Researcher: The target is the tellurite resistance protein TerB from Bacteroidota.

Target sequence: MTSFFEHQRSSFKRNYLRNLIVLASADGSLEAEEKALITRIGLRRGLKAWQIDELLQDTTKHDLFLPESVANRMNMLFDLMELVYANRQVNENEIIYIKGILVAFQLPLSVMDDLTKLFENGTPTSIQWRDFVDEICTSTVQSK

Starting nanobody: EVQLVESGGGLVQAGGSLRLSCVASGIINDNNLMAWYRQPPGNERDWVATIFRSFTSYADSVKGRFTVSRDNAKNTLYLQMNSLEPEDTATYYCWDLRDQIWGQGTLVTVSS

A model of the two together, with the target as the first chain:
């Protein structure tokens, strides 16, 4: 039987990927390219292929999953932005979803402009992303 | 299938007030992020306000004048609009993140 901690870790990973699936479904149907990227992200985040397939087939509506830690929220924000820009053409409904996520994370919506600049010419490097996260965390503390 | 229906729009004089309602056909709760957007005539849709749990956020142009709230028992989202200006003239839309659906909109016209 799955231990309590294994169940909690599995629940976290599944709910994490559900947020991405909801974003990718913003204009209705999930395209093959989007499914492929979601699968790659799911594997990177430690889900097994059969778990990802199950999530992609799940049509039930789920409440927004809000990670507790700042690190996990920023990881999710990165993955969401990568998904938005993978489509080669930015979808307005995906932008609206990201703005909703920013409000849920209690980040200013001006962060959306910064994210757009960071991703519009390609996925940022690990260093660029760390610098961005550091800037956001410093700015949020100082604005208090 | 959830549907959103806005109401309460109309013609109002500058400086006046209106309260918009958005009734959901399904259950809403605190964990459903909901928002108001508006589309001025001939322009793109602009964000107005968002509610998630006890947290609210507003566009700079409406901050201090508009208040978003909801009544989960009535499945209704509200937008209280005070000190209305002609630039607030727009069709106002309710949006629901969980289902990613829009209402049909309600027109607000603010005359000078």
């Amino acid at each position: 039987m799955t231990s309590f901690f294994e169940h909690q870790r599995s629940s976290f990973k599944r709910n994490y990927l559900r947020n991405l699936i909801v974003l990718a479904s913003a204009d209705g149907s999930l395209e093959a390219e989007e499914k492929a990227l979601i699968t790659r992200i799911g594997l990177r985040r430690g889900l097994k292929a059969w778990q990802i397939d199950e999530l992609l087939q799940d049509t039930t509506k789920h409440d927004l999953f809000l990670p507790e830690s700042v690190a996990n929220r920023m990881n999710m924000l990165f993955d969401l932005m990568e998904l938005v820009y993978a489509n080669r053409q930015v979808n307005e409904n995906e932008i609206i979803y990201i703005k909703g996520i920013l409000v849920a994370f209690q980040l200013p919506l001006s962060v959306m402009d910064d994210l757009t600049k960071l991703f519009e010419n390609g996925t940022p490097t690990s260093i660029q992303w760390r610098d961005f996260v550091d800037e956001i965390c410093t700015s949020t503390v100082q604005s208090k | 299938e959830v549907q959103l229906v806005e109401s309460g729009g109309g013609l109002v004089q500058a400086g006046g007030s209106l309260r918009l309602s958005c009734v959901a056909s399904g259950i809403i709760n605190d964990n459903n992020l909901m928002a108001w957007y508006r589309q001025p005539p001939g322009n793109e849709r602009d964000w107005v306000a968002t509610i998630f749990r006890s947290f609210t956020s507003y566009a700079d142009s409406v901050k201090g004048r508009f208040t978003v709230s909801r009544d989960n028992a009535k499945n209704t989202l509200y937008l209280q609009m005070n000190s209305l200006e002609p630039e607030d003239t727009a069709t106002y839309y309710c949006w629901d993140l969980r289902d990613q659906i829009w209402g049909q909109g309600t027109l607000v016209t603010v005359s000078s």

Modeller: All structures and outcomes here come from computation, not from laboratory measurement.

Researcher: With each chain numbered sequentially, what does Leu33Gly/Leu97Pro do in the binder's CDR1 and CDR3?

Modeller: It is predicted to be strongly deleterious. Binder Leu33 originally rests on target Gly100 and Ala104, and Leu97 on target Leu64, Tyr97 and Gly100. The variant has no reliable pose. Glycine removes a side chain and proline constrains the backbone, so either could spoil this packing. The starting sequence remains the working design.

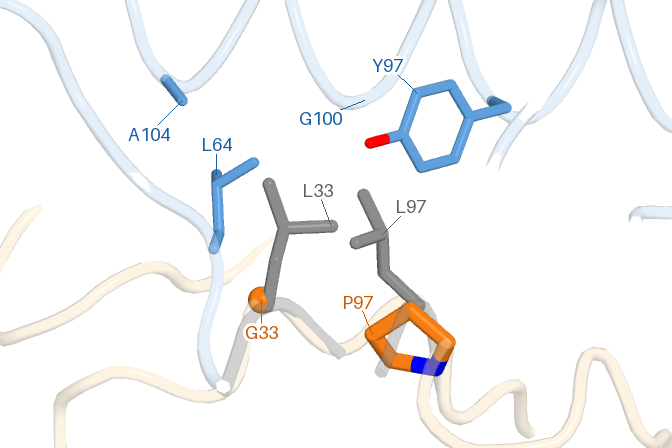
Leu33Gly/Leu97Pro is laid onto the earlier pose, with old side chains gray, new ones orange, and target Leu64, Tyr97, Gly100 and Ala104 blue. The close-ups each come from a single predicted structure, whose polar contacts are dashed; the text counts only contacts that most of the models share.

Researcher: What about Leu33Ile with Phe55His in CDR2?

Modeller: That variant is far inferior by the score. It cannot be placed with confidence, whereas Leu33 covered target Gly100 and Ala104, and Phe55 lay against target Gln106. Isoleucine branches closer to the backbone and histidine is more polar, but their effects cannot be separated here.

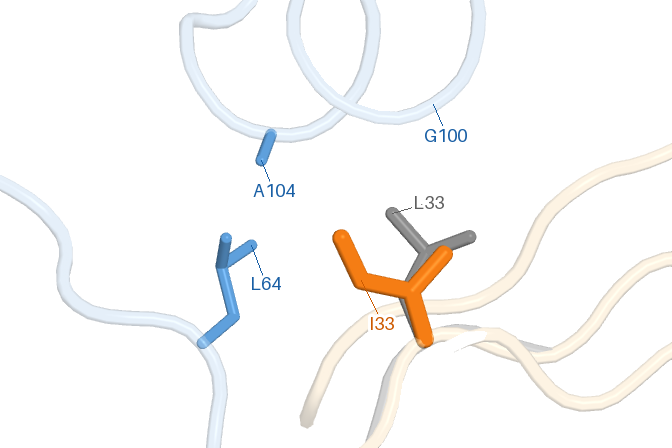
Leu33Ile is overlaid on the earlier pose beside target Leu64, Gly100 and Ala104.

Researcher: How does Ser54Gly/Phe55Lys fare, both in CDR2?

Modeller: The pair is predicted to be neutral and is not kept. Binder position 54 has no consistent contact either way. Lys55 only grazes target Gln106, where phenylalanine packed, which suggests that the ring contributes little.

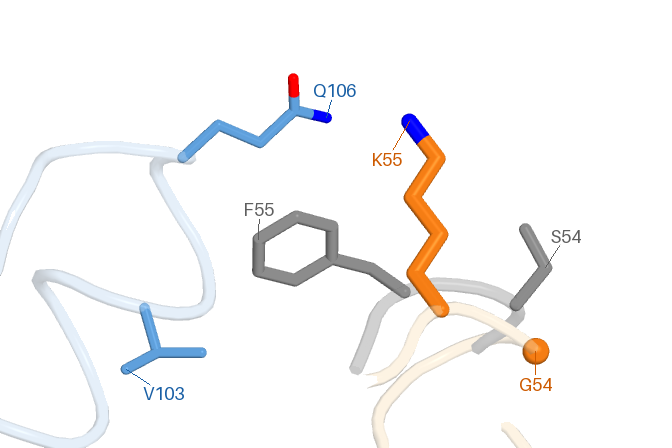
Ser54Gly/Phe55Lys is shown with target Val103 and Gln106.

Researcher: And Arg98Tyr/Asp99Trp in CDR3?

Modeller: The prediction is strongly deleterious. Binder Arg98 lies along target Lys61 and His62 and forms a salt bridge with Asp63, while binder Asp99 just brushes that lysine. With two aromatics there, no dependable pose emerges. The lost charge pair, the added bulk or both may be responsible.

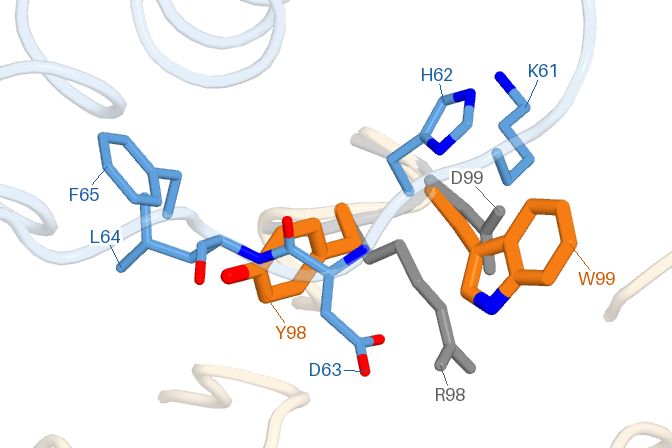
Arg98Tyr/Asp99Trp is superimposed on the earlier pose along target Lys61 to Phe65.

Researcher: What happens with Arg53Met/Leu97Ile, in CDR2 and CDR3?

Modeller: By the score it is inferior, and the binder docks differently. Arg53 hardly reached target Leu66, but Met53 sits on target Val22, Leu23 and Ala26. Ile97 meets target Lys99 in place of Leu64, Tyr97 and Gly100. The new hydrophobic contacts apparently do not make up for the original arrangement.

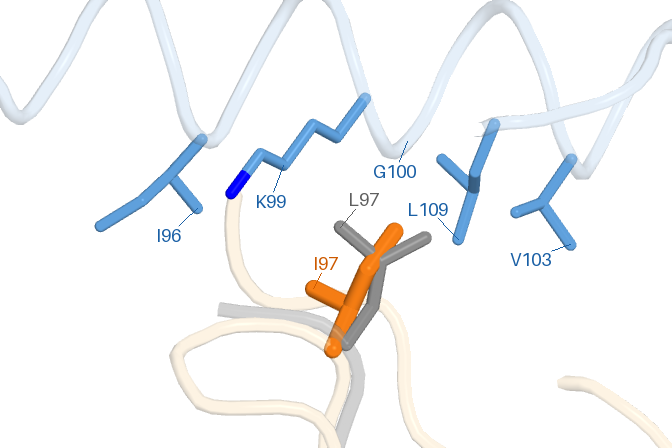
Leu97Ile is shown with the old binder laid onto the new pose, near target Ile96, Lys99 and Gly100.

Researcher: What does Asp99Asn do alone in CDR3?

Modeller: It is predicted to be beneficial, and this variant becomes the working design. Both side chains only skim target Lys61, so the contacts do not explain the gain. Asparagine keeps the size and drops the negative charge, which might help a loop that approaches target Asp63.

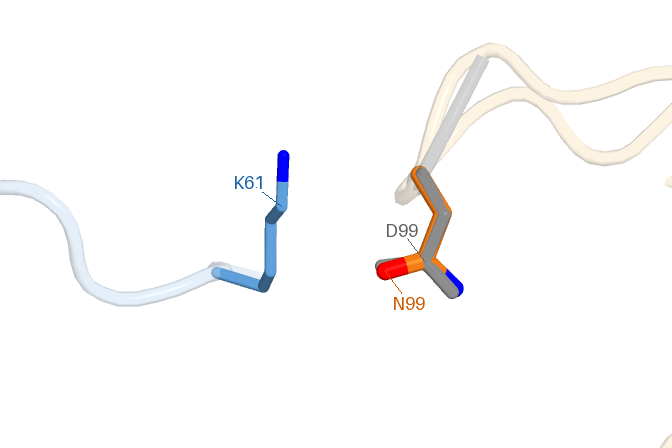
Asp99Asn is shown beside target Lys61.

Researcher: And Asn32Ser in CDR1?

Modeller: The score is essentially level, so Asn32 stays. Neither residue holds a steady contact with the target, consistent with one small polar side chain standing in for another.

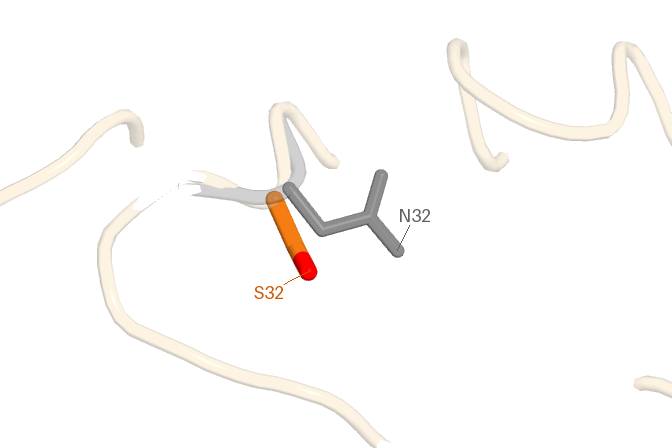
Asn32Ser is shown with no target residue close enough to draw.

Researcher: How about Leu97Glu in CDR3?

Modeller: This swap alone is far inferior by the score. Leucine fits against target Leu64, Tyr97 and Gly100, and glutamate leaves no trustworthy pose. Burying a carboxylate on that largely nonpolar patch probably costs its hydration without supplying a partner charge.

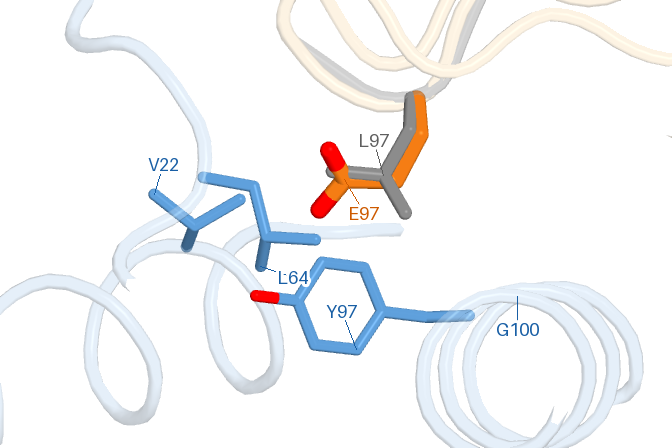
Leu97Glu is laid onto the earlier pose among target Val22, Leu64, Tyr97 and Gly100.

Researcher: What comes of Trp95Phe/Arg98Gln in the same loop?

Modeller: A strongly deleterious effect is predicted. Binder Trp95 covers target Ile96 and Tyr97, while the smaller phenylalanine scarcely reaches Ile96. Gln98 touches target Asp63 and Leu64 and hydrogen bonds to Tyr97, but the salt bridge is gone. Other contacts rearrange, and binder Gln100 loses its hydrogen bond to the backbone of target Val22. Either swap could drive the decline.

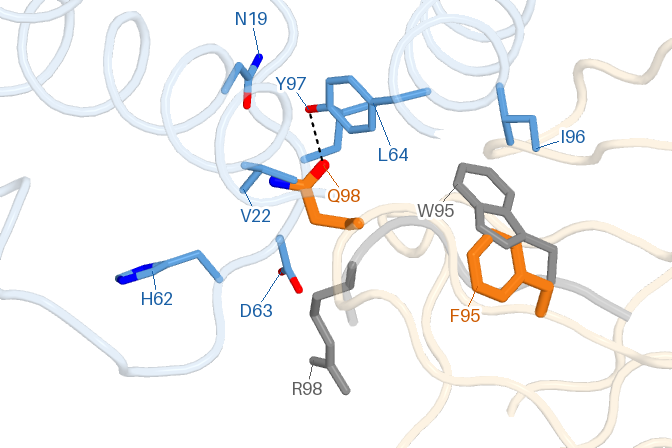
Trp95Phe/Arg98Gln is shown with target Val22, His62, Asp63, Leu64, Ile96 and Tyr97.

Researcher: What about Phe55Tyr in CDR2?

Modeller: It is predicted to be neutral and is left out. In the working design, Phe55 contacts target Val103 and Gln106, and tyrosine retains only Gln106. The extra hydroxyl seems to offer no net advantage.

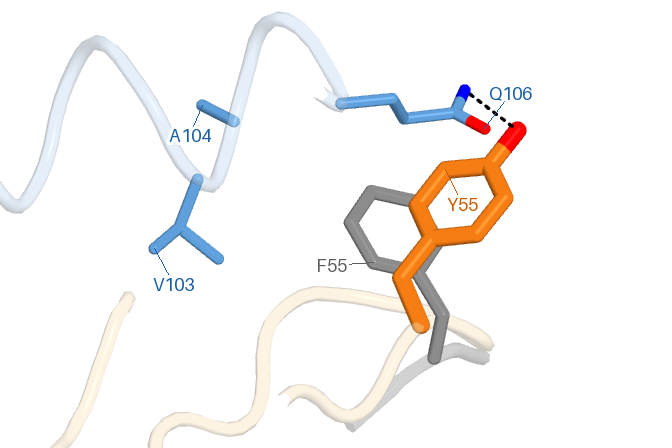
Phe55Tyr appears beside target Val103, Ala104 and Gln106.

Researcher: And Phe52Met, also in CDR2?

Modeller: That one is inferior by the score. Phe52 rests on target Ala104, whereas methionine meets target Leu64, Tyr97 and Gly100 in a different pose. The rigid ring may help set the binder's orientation in a way that a flexible chain cannot.

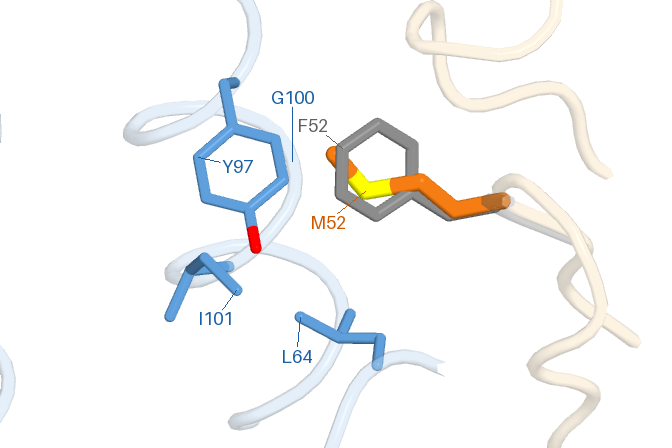
Phe52Met is shown with the old binder laid onto the new pose, near target Leu64, Tyr97, Gly100 and Ile101.

Researcher: How does Arg98Asn in CDR3 compare?

Modeller: The swap is predicted to be deleterious. Arginine's packing against target His62 and salt bridge with Asp63 give way to glancing contacts with target Val22, His62, Asp63 and Leu64. Binder Leu33 picks up target Leu64, evidently without compensating. This single swap suggests that arginine's reach and positive charge matter.

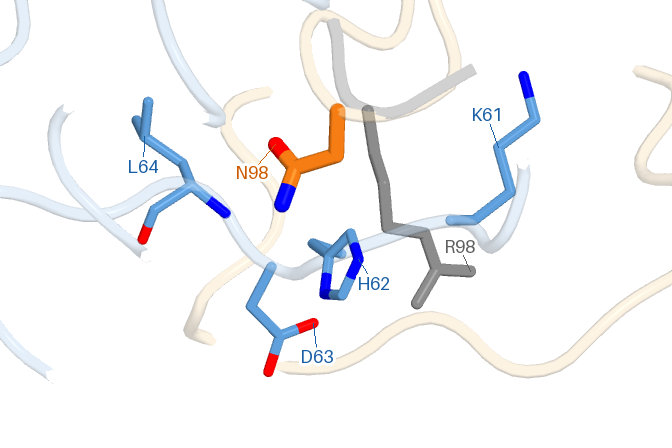
Arg98Asn is shown along target Lys61, His62, Asp63 and Leu64.

Researcher: What does Phe55Tyr/Leu97Trp do across CDR2 and CDR3?

Modeller: By the score it is far inferior. Tyr55 gains a hydrogen bond to target Gln106. Trp97 keeps target Leu64 and Tyr97 but trades Gly100 for Val22. Meanwhile binder Leu33 loses target Ala104, Trp95 loses target Tyr97, and Gln100 loses its backbone hydrogen bond to target Val22. Since Phe55Tyr alone is neutral, the likely cause is tryptophan's bulk displacing its neighbours.

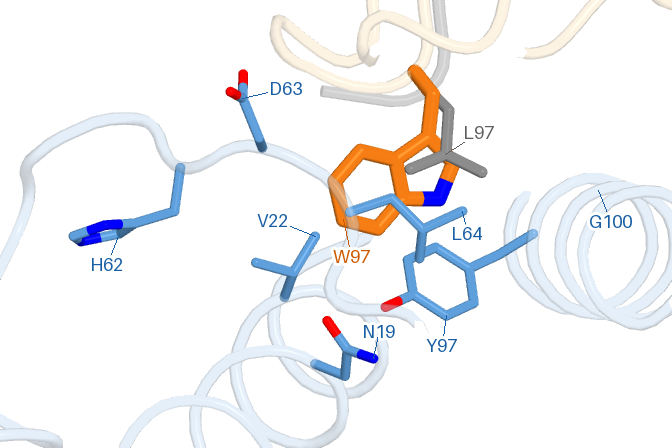
Leu97Trp is shown among target Val22, Leu64, Tyr97 and Gly100.

Researcher: What about Phe55Ile/Ser57Glu in CDR2?

Modeller: This variant is superior by the score, so both swaps join Asn99 in the working design. Glu57 lies against target Val103, which serine only grazed. Ile55 keeps target Gln106 but gives up Val103, and binder Leu33 loses target Ala104. Glutamate's longer chain may cover the valine better, though neither swap can be credited alone.

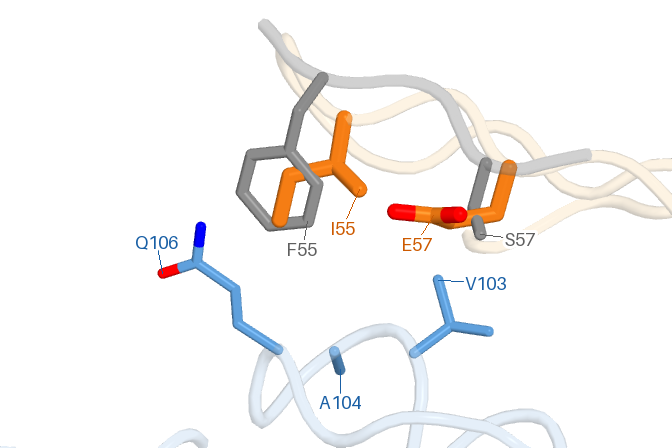
Phe55Ile/Ser57Glu is shown with target Val103, Ala104 and Gln106.

Researcher: And Thr50Arg/Leu97Phe, in CDR2 and CDR3?

Modeller: Together they are predicted to be strongly deleterious. Thr50 sat on target Val103 and Leu97 on target Leu64, Tyr97 and Gly100, but the variant has no convincing placement. Both replacements are larger, and arginine brings charge to a nonpolar contact, so either may fit poorly.

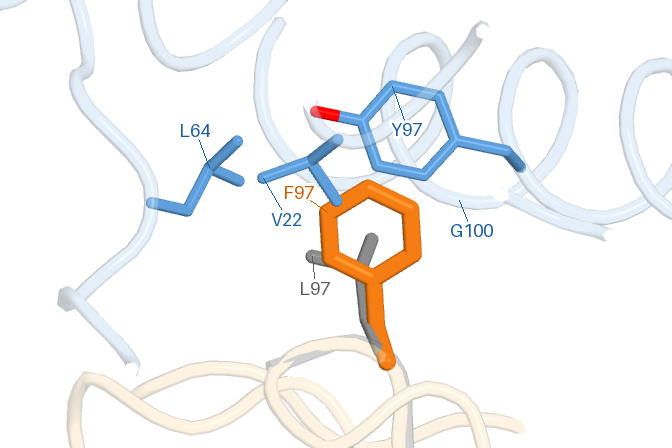
Leu97Phe is overlaid on the earlier pose among target Val22, Leu64, Tyr97 and Gly100.

Researcher: What happens with Ile55Phe/Asn99Asp, which restores two starting residues?

Modeller: The result is far inferior by the score. Phe55 contacts target Gln106 as isoleucine did, Asp99 turns a faint touch on target Lys61 into a salt bridge, and binder Phe52 gains target Leu66. These contacts do not account for the drop, and they show that an added salt bridge need not mean a better design.

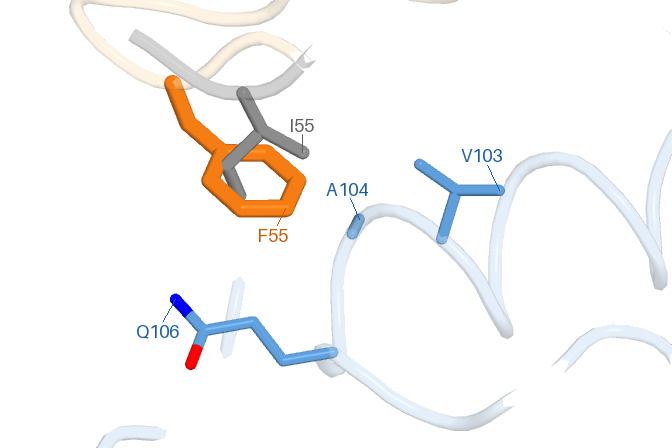
Ile55Phe appears with target Val103, Ala104 and Gln106.

Researcher: How does Ile55Val fare in CDR2?

Modeller: It is predicted to be deleterious, so Ile55 stays. Both residues lie against target Gln106, leaving no obvious explanation in the contacts. Isoleucine's extra carbon may give a closer fit, although the aromatic variants give no sign that size alone helps.

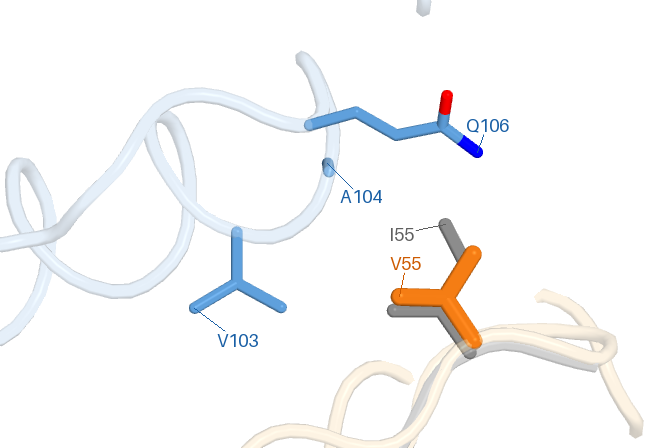
Ile55Val is shown beside target Val103, Ala104 and Gln106.

Researcher: Which design is best overall?

Modeller: The one carrying Phe55Ile/Ser57Glu/Asp99Asn, which is far superior to the start by the score and has a confidently predicted interface.

Final sequence: EVQLVESGGGLVQAGGSLRLSCVASGIINDNNLMAWYRQPPGNERDWVATIFRSITEYADSVKGRFTVSRDNAKNTLYLQMNSLEPEDTATYYCWDLRNQIWGQGTLVTVSS

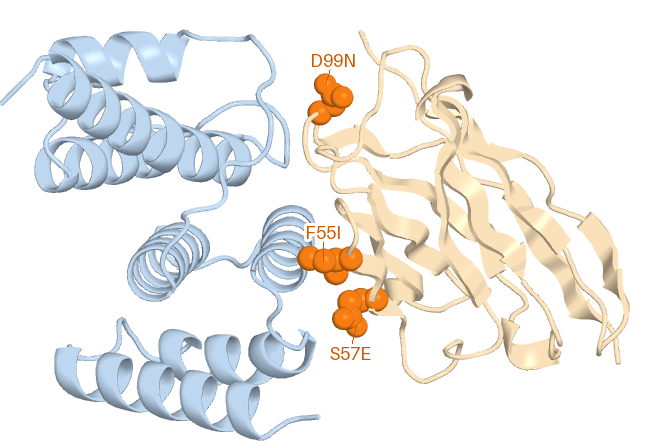
The whole final complex is shown with the target pale blue, the binder pale orange and the side chains that differ from the start as orange spheres.

Researcher: What does this target want from a binder?

Modeller: The predictions favor closely fitted, mostly nonpolar cover for the target's helical surface from Ile96 to Ala104 and for nearby Leu64. The binder supplies it through Leu97, Leu33, Thr50 and the aromatics Phe52 and Trp95. Framework Tyr37 and Trp102 on target Ile96, and Trp47 on target Leu109, extend that cover, though no variant tests them. Alongside, binder Arg98 pairs with target Asp63, and Gln100 hydrogen bonds to the backbone of target Val22.

On the binder, the predictions favor leucine at 97, a long positive side chain at 98, neutral asparagine over aspartate at 99, and isoleucine at 55 together with glutamate at 57. They disfavor negative charge and probably extra bulk at 97, a short neutral residue at 98, methionine at 52 and valine at 55. The case for keeping Leu33, Thr50 and Trp95 is less certain, because each changes only alongside another swap.